How do you grip a surface of mostly small side chains? This site on a DUF1573 domain-containing protein from Bacteroidota is rich in serine, threonine and alanine, with a few larger hydrophobic and basic residues. Any polar group buried there gives up water and needs a new partner.

Target: MKKILFFLLAVTFGFVAQAQNKAEIKFVTEEIDYGTIKQGADGLRVFEFKNTGKAPLVISGAASSCGCTVPSYPKDPIAPGATGKIEVKYDTQRVGAIAKTILVTSNATDTPSIALRIKGKVEANN

Starting antibody Fv: VH: QVQLVQSGAEVKKPGASVKVSCKASGYTFTDYLIHWVRQAPGQGLEWVGWIKPKDGITFYAQKFRGRVTMTRDTSISTAYMELSRLRSDDTAVYYCARALRIDEYGTVLYWGRGTLVTVSS VL: QAVLTQPPSVSGAPGQRVTISCTGSSSDIAEDSDFHWYQQLPGTAPKLLIYGNNKRPSGVPDRFSGSKSGTSASLAITGLQAEDEADYYCQSYNENVNDQVFGGGTQLTVL

Predicted starting complex, target first:
């Protein structure tokens, strides 16, 4: 009688869920202002981030709405507590306003997709 | 040659769901976004959303959030779009289309032939 | 809610030049937004005609050209041919809701 009861209780309590370690991504800033720059100026800007989670962070992509804005991202996993960079190169031959979004995708649990933004203005030479 | 081969026409009743498939060939399926665009009879084009086949991450047009689900099976290079709680105004040709470039979501280059979904009571 | 407004129809004679306008709502379309154009022949899927305001994919003849000014775009077709009779759609990006948007389309008739 008591042995059967203890067996049933052990079975019913044997499924305690384990908390899963999560990757999380935190950017220093999610927006970069080029300010006013001249046509042909350096278009490279860097979004720095940290893996604030407890699992390796894997960036699966970075995408923009046009070929005028070319993102790049680290291909290797970013360890918990480590930092990384999303590089963005804007085509500064394009005269006029800068207002573009870069969508960064990862295995971060709370923010699997983050919008980064660039803004500014390119002035024509002469 | 890039090809996007879509599933055949569907007839559904209001309140049902439909799942349309799009089998890709002639390129690396996981490199490019797949968009879904619909066109009601005699009407213009309407963007539904896109899926990134590499990781399954999606972005849906505001109008379709809560009713559309996009998935893929990378083992057979196939994308899917499922639309739930169908209404008569969901009657349309549903196109899949591949993005112009890797890591770009603004433009599509290759189109499937479309799948007619008819919702009638 | 017309984010992109196109004329419903335009017409021209063979050999002539026609333009199709696409006017973006300034509240929804950013000044640096790119515009793309698709041609849809009767009974077929759309085909990319112009991307990035003024670029042609391989196989699109140079008599098709695009331009933009601020939040508006224009498609020009020179040397108009009978096979150009189709529907034409502009497409851009709505910054407020992060959606891709199409214009309502323009039916081109070749007289």
């Amino acid at each position: 009688m008591k042995k059967i009861l203890f067996f049933l209780l052990a079975v019913t309590f044997g499924f305690v869920a384990q908390a899963q370690n999560k990757a999380e991504i935190k950017f220093v800033t999610e927006e970069i202002d080029y300010g006013t720059i001249k046509q042909g100026a350096d278009g490279l800007r860097v979004f720095e981030f940290k893996n604030t989670g407890k699992a390796p962070l894997v960036i699966s992509g970075a995408a923009s709405s046009c070929g005028c804005t070319v993102p790049s991202y680290p291909k290797d996993p970013i360890a918990p507590g480590a930092t990384g960079k999303i590089e963005v190169k804007y085509d500064t031959q394009r005269v006029g306003a800068i207002a573009k979004t870069i969508l960064v995708t990862s295995n971060a649990t709370d923010t699997p997709s983050i919008a980064l933004r660039i803004k500014g203005k390119v002035e024509a030479n002469n | 040659q890039v090809q996007l081969v879509q599933s055949g026409a569907e007839v559904k009743k209001p309140g049902a769901s439909v799942k349309v498939s799009c089998k890709a060939s002639g390129y690396t399926f996981t490199d490019y976004l797949i968009h879904w665009v619909r066109q009601a009879p005699g009407q213009g084009l309407e963007w539904v959303g896109w899926i990134k086949p590499k990781d399954g991450i999606t972005f849906y047009a505001q109008k379709f959030r809560g009713r559309v689900t996009m998935t893929r099976d990378t083992s057979i290079s196939t994308a899917y779009m499922e639309l739930s709680r169908l209404r008569s105004d969901d009657t349309a040709v549903y196109y899949c289309a591949r993005a112009l470039r890797i890591d770009e979501y603004g433009t599509v280059l290759y189109w499937g032939r479309g799948t007619l979904v008819t919702v009638s009571s | 809610q017309a984010v992109l407004t196109q004329p419903p129809s335009v017409s021209g004679a063979p050999g002539q030049r026609v333009t199709i306008s696409c006017t973006g709502s300034s509240s929804d379309i950013a000044e640096d937004s790119d515009f793309h154009w698709y041609q849809q022949l009767p009974g077929t899927a759309p085909k990319l005609l112009i991307y990035g305001n003024n670029k042609r994919p391989s196989g699109v003849p140079d008599r098709f050209s695009g331009s933009k000014s601020g939040t508006s775009a224009s498609l020009a077709i020179t040397g108009l041919q009978a096979e150009d009779e189709a529907d034409y759609y502009c497409q851009s990006y709505n910054e407020n809701v992060n959606d891709q948007v199409f214009g309502g389309g323009t039916q081109l008739t070749v007289l």

Binder residues are labelled heavy or light, and the rest belong to the target. Numbering runs sequentially along each chain. Every structure and effect on binding here comes from computation, not experiment.

## Round 1: heavy 103

We begin with asparagine in place of heavy Asp103, a CDR-H3 residue that touches Ala62 and hydrogen-bonds to Ser64, backbone to backbone. One would expect this variant to bind far more weakly than the start. The backbone bond survives and the packing shifts to Ala63, which hardly explains so large a drop.

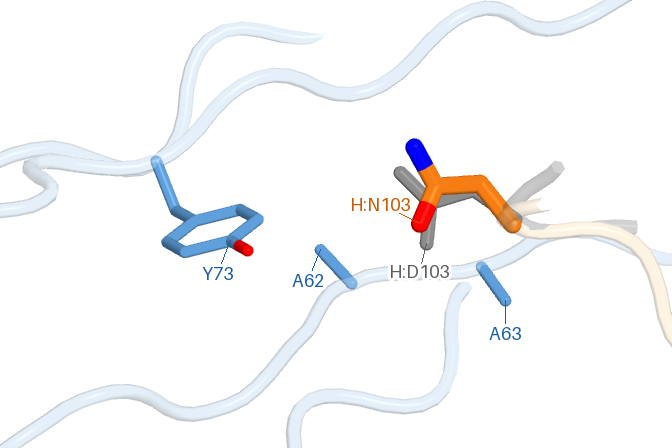
Asparagine (orange) in place of heavy Asp103 (gray), with target Ala62, Ala63 and Tyr73 in blue. Each close-up shows one of several predicted models, with close polar atoms joined by dashes; the discussion ignores those that don't recur across predictions.

## Round 2: light 34

Next is isoleucine in place of light Asp34, which sits in CDR-L1 against Cys66 and salt-bridges Arg94. What this does, basically, is sharply reduce predicted binding. No reliable docking emerges, plausibly because a hydrocarbon cannot pair with arginine's charge.

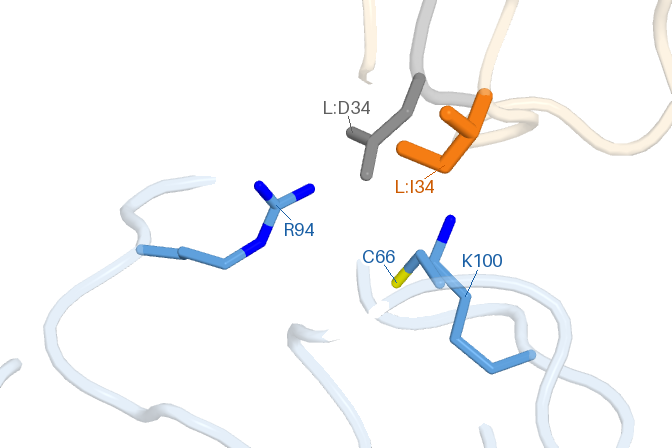
Isoleucine in place of light Asp34, with target Cys66, Arg94 and Lys100.

## Round 3: heavy 55

Glutamine goes in place of heavy Asp55, which hydrogen-bonds from CDR-H2 to Ser60 and Thr105. Seemingly, the variant's computed affinity is far below the working design's. Its placement is uncertain, but those hydroxyls may prefer a short, charged acceptor.

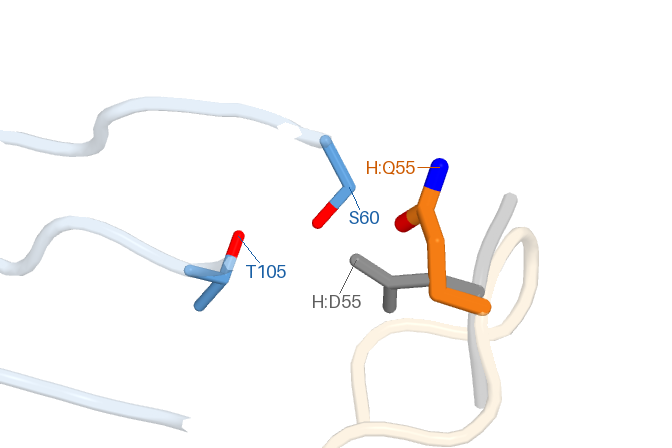
Glutamine in place of heavy Asp55, with target Ser60 and Thr105.

## Round 4: both third loops

This round puts tyrosine in place of heavy Arg101, leucine in place of heavy Gly106 and glutamine in place of light Glu95. The arginine grazes Gly67, the glycine Ser64 and Ser65, and the glutamate Ala99, Thr101 and Arg117. As for this trio, the binder is predicted to end up binding far worse. With no dependable structure, the blame cannot be divided.

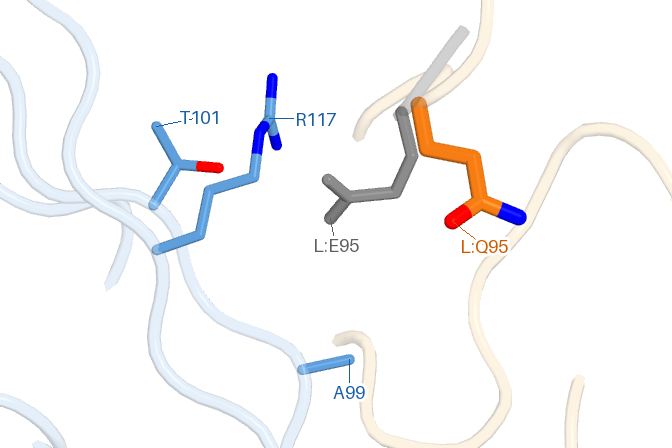
Glutamine in place of light Glu95, overlaid on the earlier pose with target Ala99, Thr101 and Arg117.

## Round 5: heavy 55 and 105, light 34

Here we have threonine in place of both heavy Asp55 and heavy Tyr105, and glutamate in place of light Asp34. The aspartates serve Ser60 and Arg94 respectively, while the tyrosine covers Ala63 through Ser65 and Leu103 and bonds to the Ser64 and Thr101 backbones. The change seems to hurt modelled binding badly. No trustworthy complex results, perhaps because three contact patches change at once.

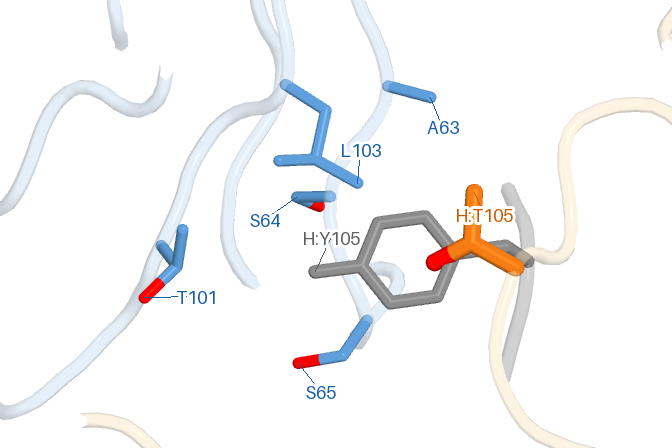
Threonine in place of heavy Tyr105, with target Ala63, Ser64, Ser65, Thr101 and Leu103.

## Round 6: light 31 and 32

Tryptophan goes in place of light Glu31, which brushes Ala97, and tyrosine in place of light Asp32, which lies along Ala97 through Lys100 and salt-bridges that lysine. Owing to this pair, the complex is predicted to weaken greatly. The docking is unresolved, though two large rings might crowd this strand.

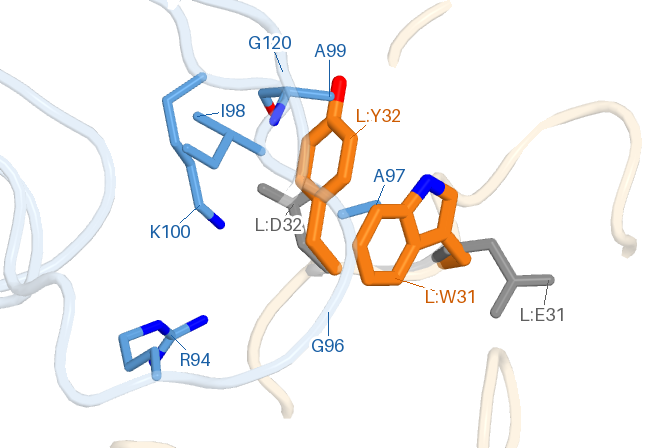
Tryptophan and tyrosine at light 31 and 32, overlaid on the earlier pose with target Arg94 and Gly96 through Lys100.

## Round 7: heavy 101, light 32 and 95

Now take aspartate in place of heavy Arg101, alanine in place of light Asp32 and asparagine in place of light Glu95. Of these, only light Asp32, the partner of Lys100, makes firm contacts. One would expect much weaker binding than the working design's. The geometry is again uncertain. Alanine adds no bulk, so lost charge pairing is a candidate, although the other substitutions may contribute.

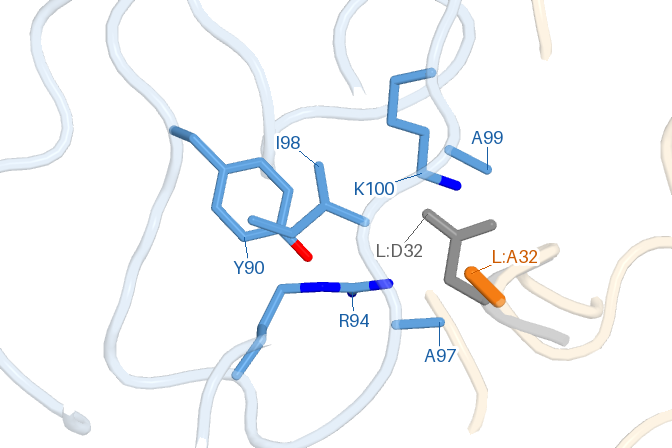
Alanine in place of light Asp32, overlaid on the earlier pose with target Arg94 and Ala97 through Lys100.

## Round 8: heavy 104, light 32

Serine in place of heavy Glu104, which rests on Cys66, accompanies tyrosine in place of light Asp32, beside Lys100. What these do is cut predicted binding severely. No convincing arrangement appears, and the missing salt bridge remains a suspect.

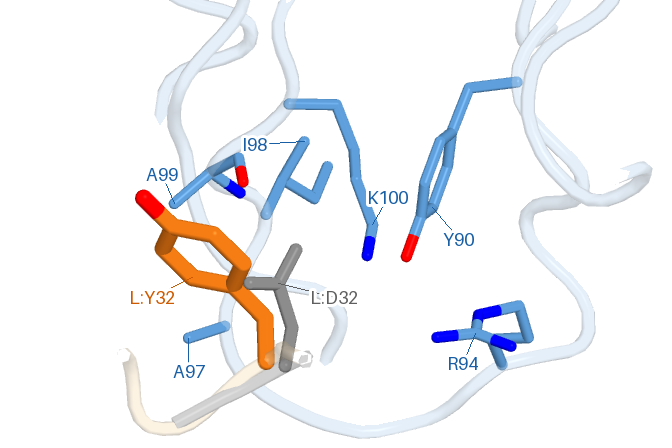
Tyrosine in place of light Asp32, overlaid on the earlier pose with target Arg94 and Ala97 through Lys100.

## Round 9: heavy 52

Glutamine goes in place of heavy Lys52, which leans on Ser60 from CDR-H2. Seemingly, computed affinity is higher than the working design's. The glutamine hydrogen-bonds to Ser60 and Thr105, and heavy Asp103 picks up Pro71. An amide probably suits these hydroxyls because it both donates and accepts, whereas lysine only donates. This substitution carries forward.

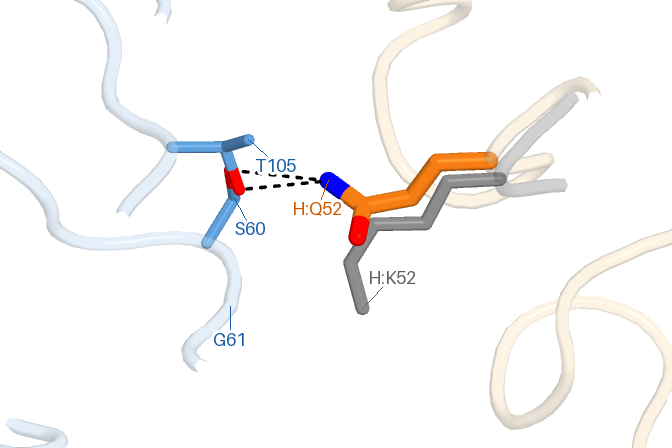
Glutamine in place of heavy Lys52, with target Ser60, Gly61 and Thr105.

## Round 10: heavy 103, light 98 and 99

This round combines glycine in place of heavy Asp103, leucine in place of light Asn98 and arginine in place of light Asp99. The first position contacts Ser64 and Pro71, the second skims Thr101 and Arg117, and the third has no lasting partner. As for this set, the binder ends up binding better in the prediction, so all three stay.

Glycine keeps the Ser64 backbone bond, leucine settles against Thr101, and arginine finds no regular contact. Heavy Gly106 gains a backbone bond to Ser65, while light Glu95 engages Lys100 and Thr101. Both loops may seat more closely, but no single substitution can claim the credit.

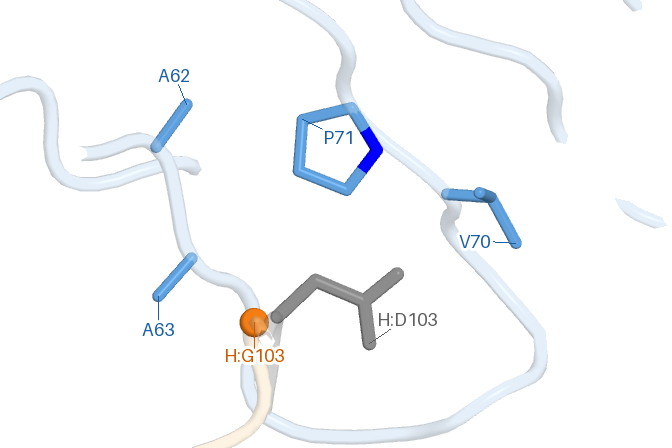
Glycine in place of heavy Asp103, with target Ala62, Ala63, Val70 and Pro71.

## Round 11: light 32

Leucine goes in place of light Asp32, which pairs with Lys100 and hydrogen-bonds to Arg94 and the Ala99 backbone. The change seems to hurt predicted binding and is dropped. Leucine holds no stable contact, and light Glu31 loses Ala97. Since leucine branches much like aspartate, the carboxylate is probably what matters.

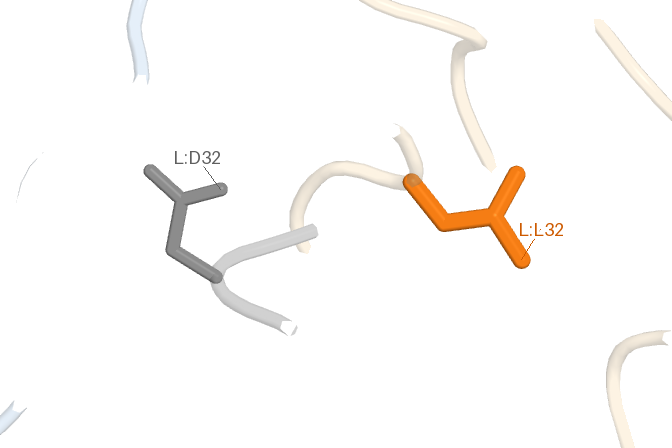
Leucine in place of light Asp32, with the old binder overlaid on the new pose and no target residue near enough to draw.

## Round 12: heavy 105, light 28

Next come methionine in place of heavy Tyr105, which covers Ala63 through Ser65 and bonds to the Thr101 backbone, and glutamate in place of light Asp28, which has no consistent contact. Owing to this pair, the modelled complex strengthens, and both join the working design.

Methionine keeps the Ser64 backbone bond and lies against Ala63, Ser64 and Leu103, while the glutamate stays unengaged. Heavy Gln52 regains a bond to Ser60, though heavy Glu104 and Gly106 lose contacts around Ser65 and Cys66. A flexible hydrophobic chain may fit better here, but methionine is never tested alone.

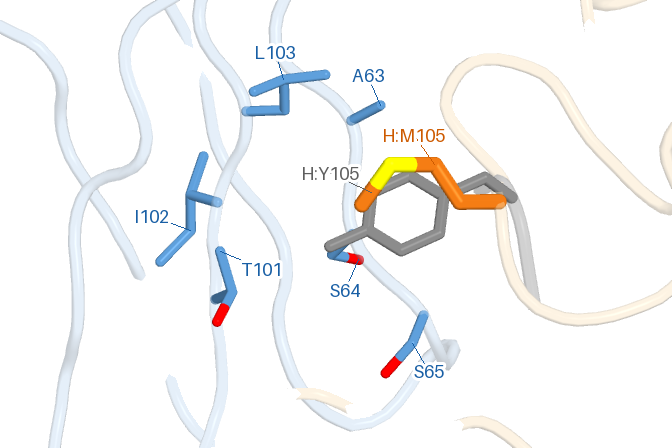
Methionine in place of heavy Tyr105, with target Ala63 through Ser65 and Thr101 through Leu103.

## Round 13: heavy 57, 101 and 106

Methionine goes in place of heavy Ile57, which rests on Thr105, with serine in place of heavy Arg101 and aspartate in place of heavy Gly106, both skimming the Ser64 to Gly67 loop. One would expect weaker binding, so the working design stands. Methionine additionally reaches Pro112 and Ser113, but serine and aspartate contribute little, and heavy Gln52 and Lys54 lose their Ser60 bonds. Extra packing apparently fails to repay that loss.

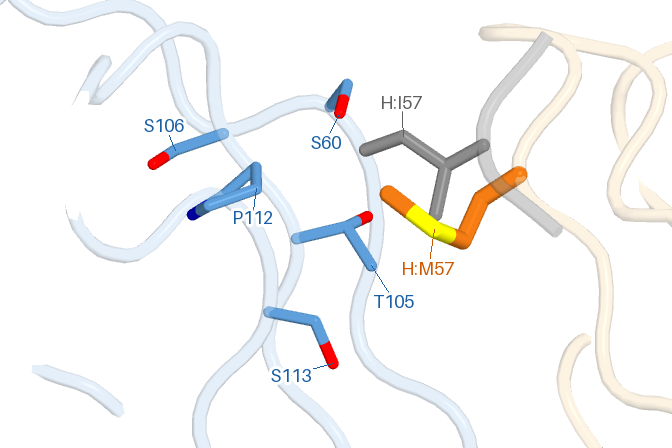
Methionine in place of heavy Ile57, with target Ser60, Thr105, Pro112 and Ser113.

## Round 14: heavy 103

Now try glutamine in place of heavy Gly103, the backbone partner of Ser64. What this does, basically, is leave predicted binding about where it was, and glycine stays. Glutamine keeps the bond and adds contact with Ala62, which appears to be worth little.

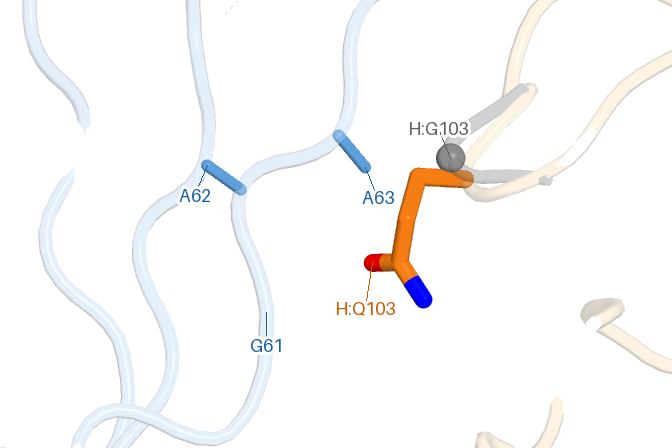
Glutamine in place of heavy Gly103, with target Gly61, Ala62 and Ala63.

## Round 15: heavy 55 and 101, light 34

This round has threonine in place of heavy Asp55, lysine in place of heavy Arg101 and asparagine in place of light Asp34. The originals respectively bond to Ser60, graze Cys66 and Gly67, and salt-bridge Arg94. Seemingly, computed affinity is far lower, and none is kept. Threonine only brushes Ser60, heavy Gln52 and Lys54 lose their bonds to it, and the new lysine is unengaged. Asparagine touches Cys66 without the salt bridge, so two polar anchors probably suffer together.

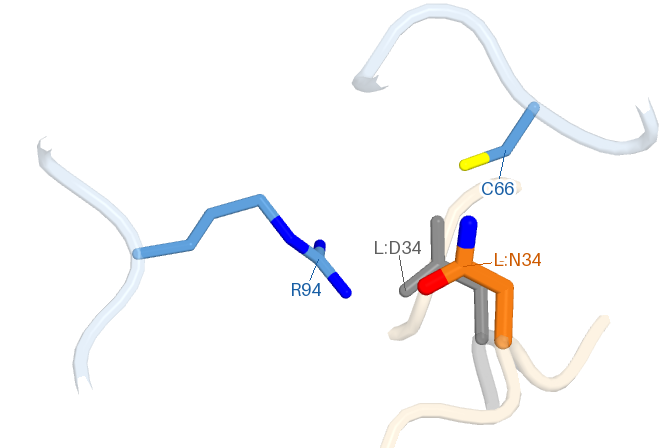
Asparagine in place of light Asp34, with target Cys66 and Arg94.

## Round 16: light 95 and 98

Glycine goes in place of light Glu95, which now salt-bridges Lys100 and hydrogen-bonds to Ser65, Thr101 and Arg117, and valine in place of light Leu98, which touches Thr101. As for this pair, the binder is predicted to end up binding far worse, so neither stays. Valine shifts to Leu103, glycine holds nothing steadily, and bonds to Ser60 and Arg94 disappear elsewhere. Losing the glutamate's network is a plausible cause, though valine may share the blame.

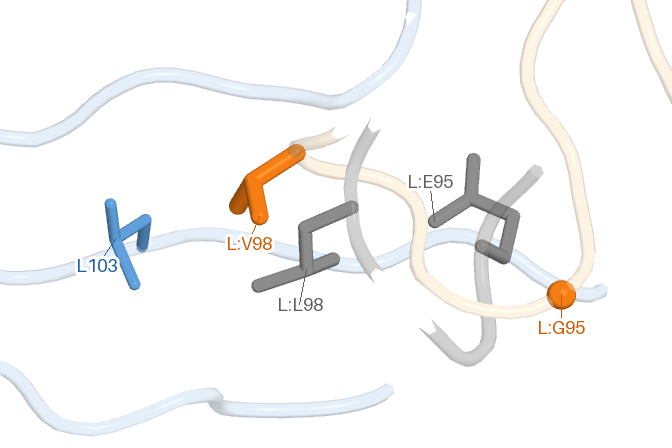
Glycine and valine at light 95 and 98, with target Leu103 and the old binder overlaid on the new pose.

## What the predictions favor

The best design comes from round 12 and is predicted to bind far better than the start. It carries heavy Gln52, Gly103 and Met105, with light Glu28, Leu98 and Arg99.

Final design: VH: QVQLVQSGAEVKKPGASVKVSCKASGYTFTDYLIHWVRQAPGQGLEWVGWIQPKDGITFYAQKFRGRVTMTRDTSISTAYMELSRLRSDDTAVYYCARALRIGEMGTVLYWGRGTLVTVSS VL: QAVLTQPPSVSGAPGQRVTISCTGSSSEIAEDSDFHWYQQLPGTAPKLLIYGNNKRPSGVPDRFSGSKSGTSASLAITGLQAEDEADYYCQSYNENVLRQVFGGGTQLTVL

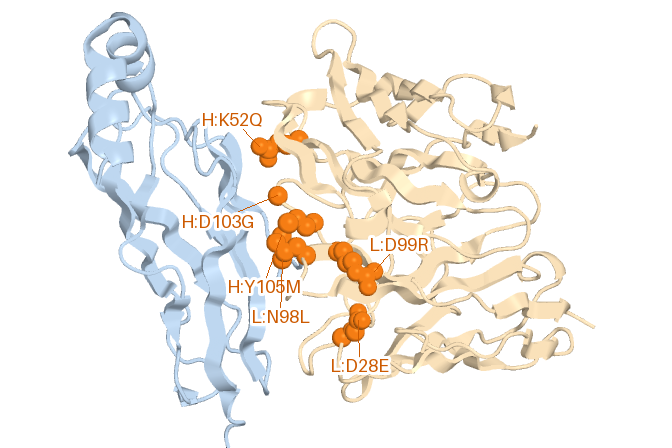
The final complex, with the target pale blue, the binder pale orange and side chains changed from the start as orange spheres.

The predictions favor carboxylates facing the target's basic residues: light Asp32 and Glu95 for Lys100, and light Asp34 for Arg94. Around Ser60 they favor hydrogen-bonding partners, namely heavy Gln52, Lys54 and Asp55. Hydrophobic contact comes from heavy Trp50 and Met105 on Leu103, heavy Ile57 on Thr105, and light Leu98 on Thr101. Heavy 103 and 105 hold Ser64 through their backbones, and glycine or glutamine serves at heavy 103.

They argue against neutralizing those light-chain acids or replacing them with hydrophobic residues, against substituting heavy Asp55, and against adding packing at the cost of the Ser60 hydrogen bonds.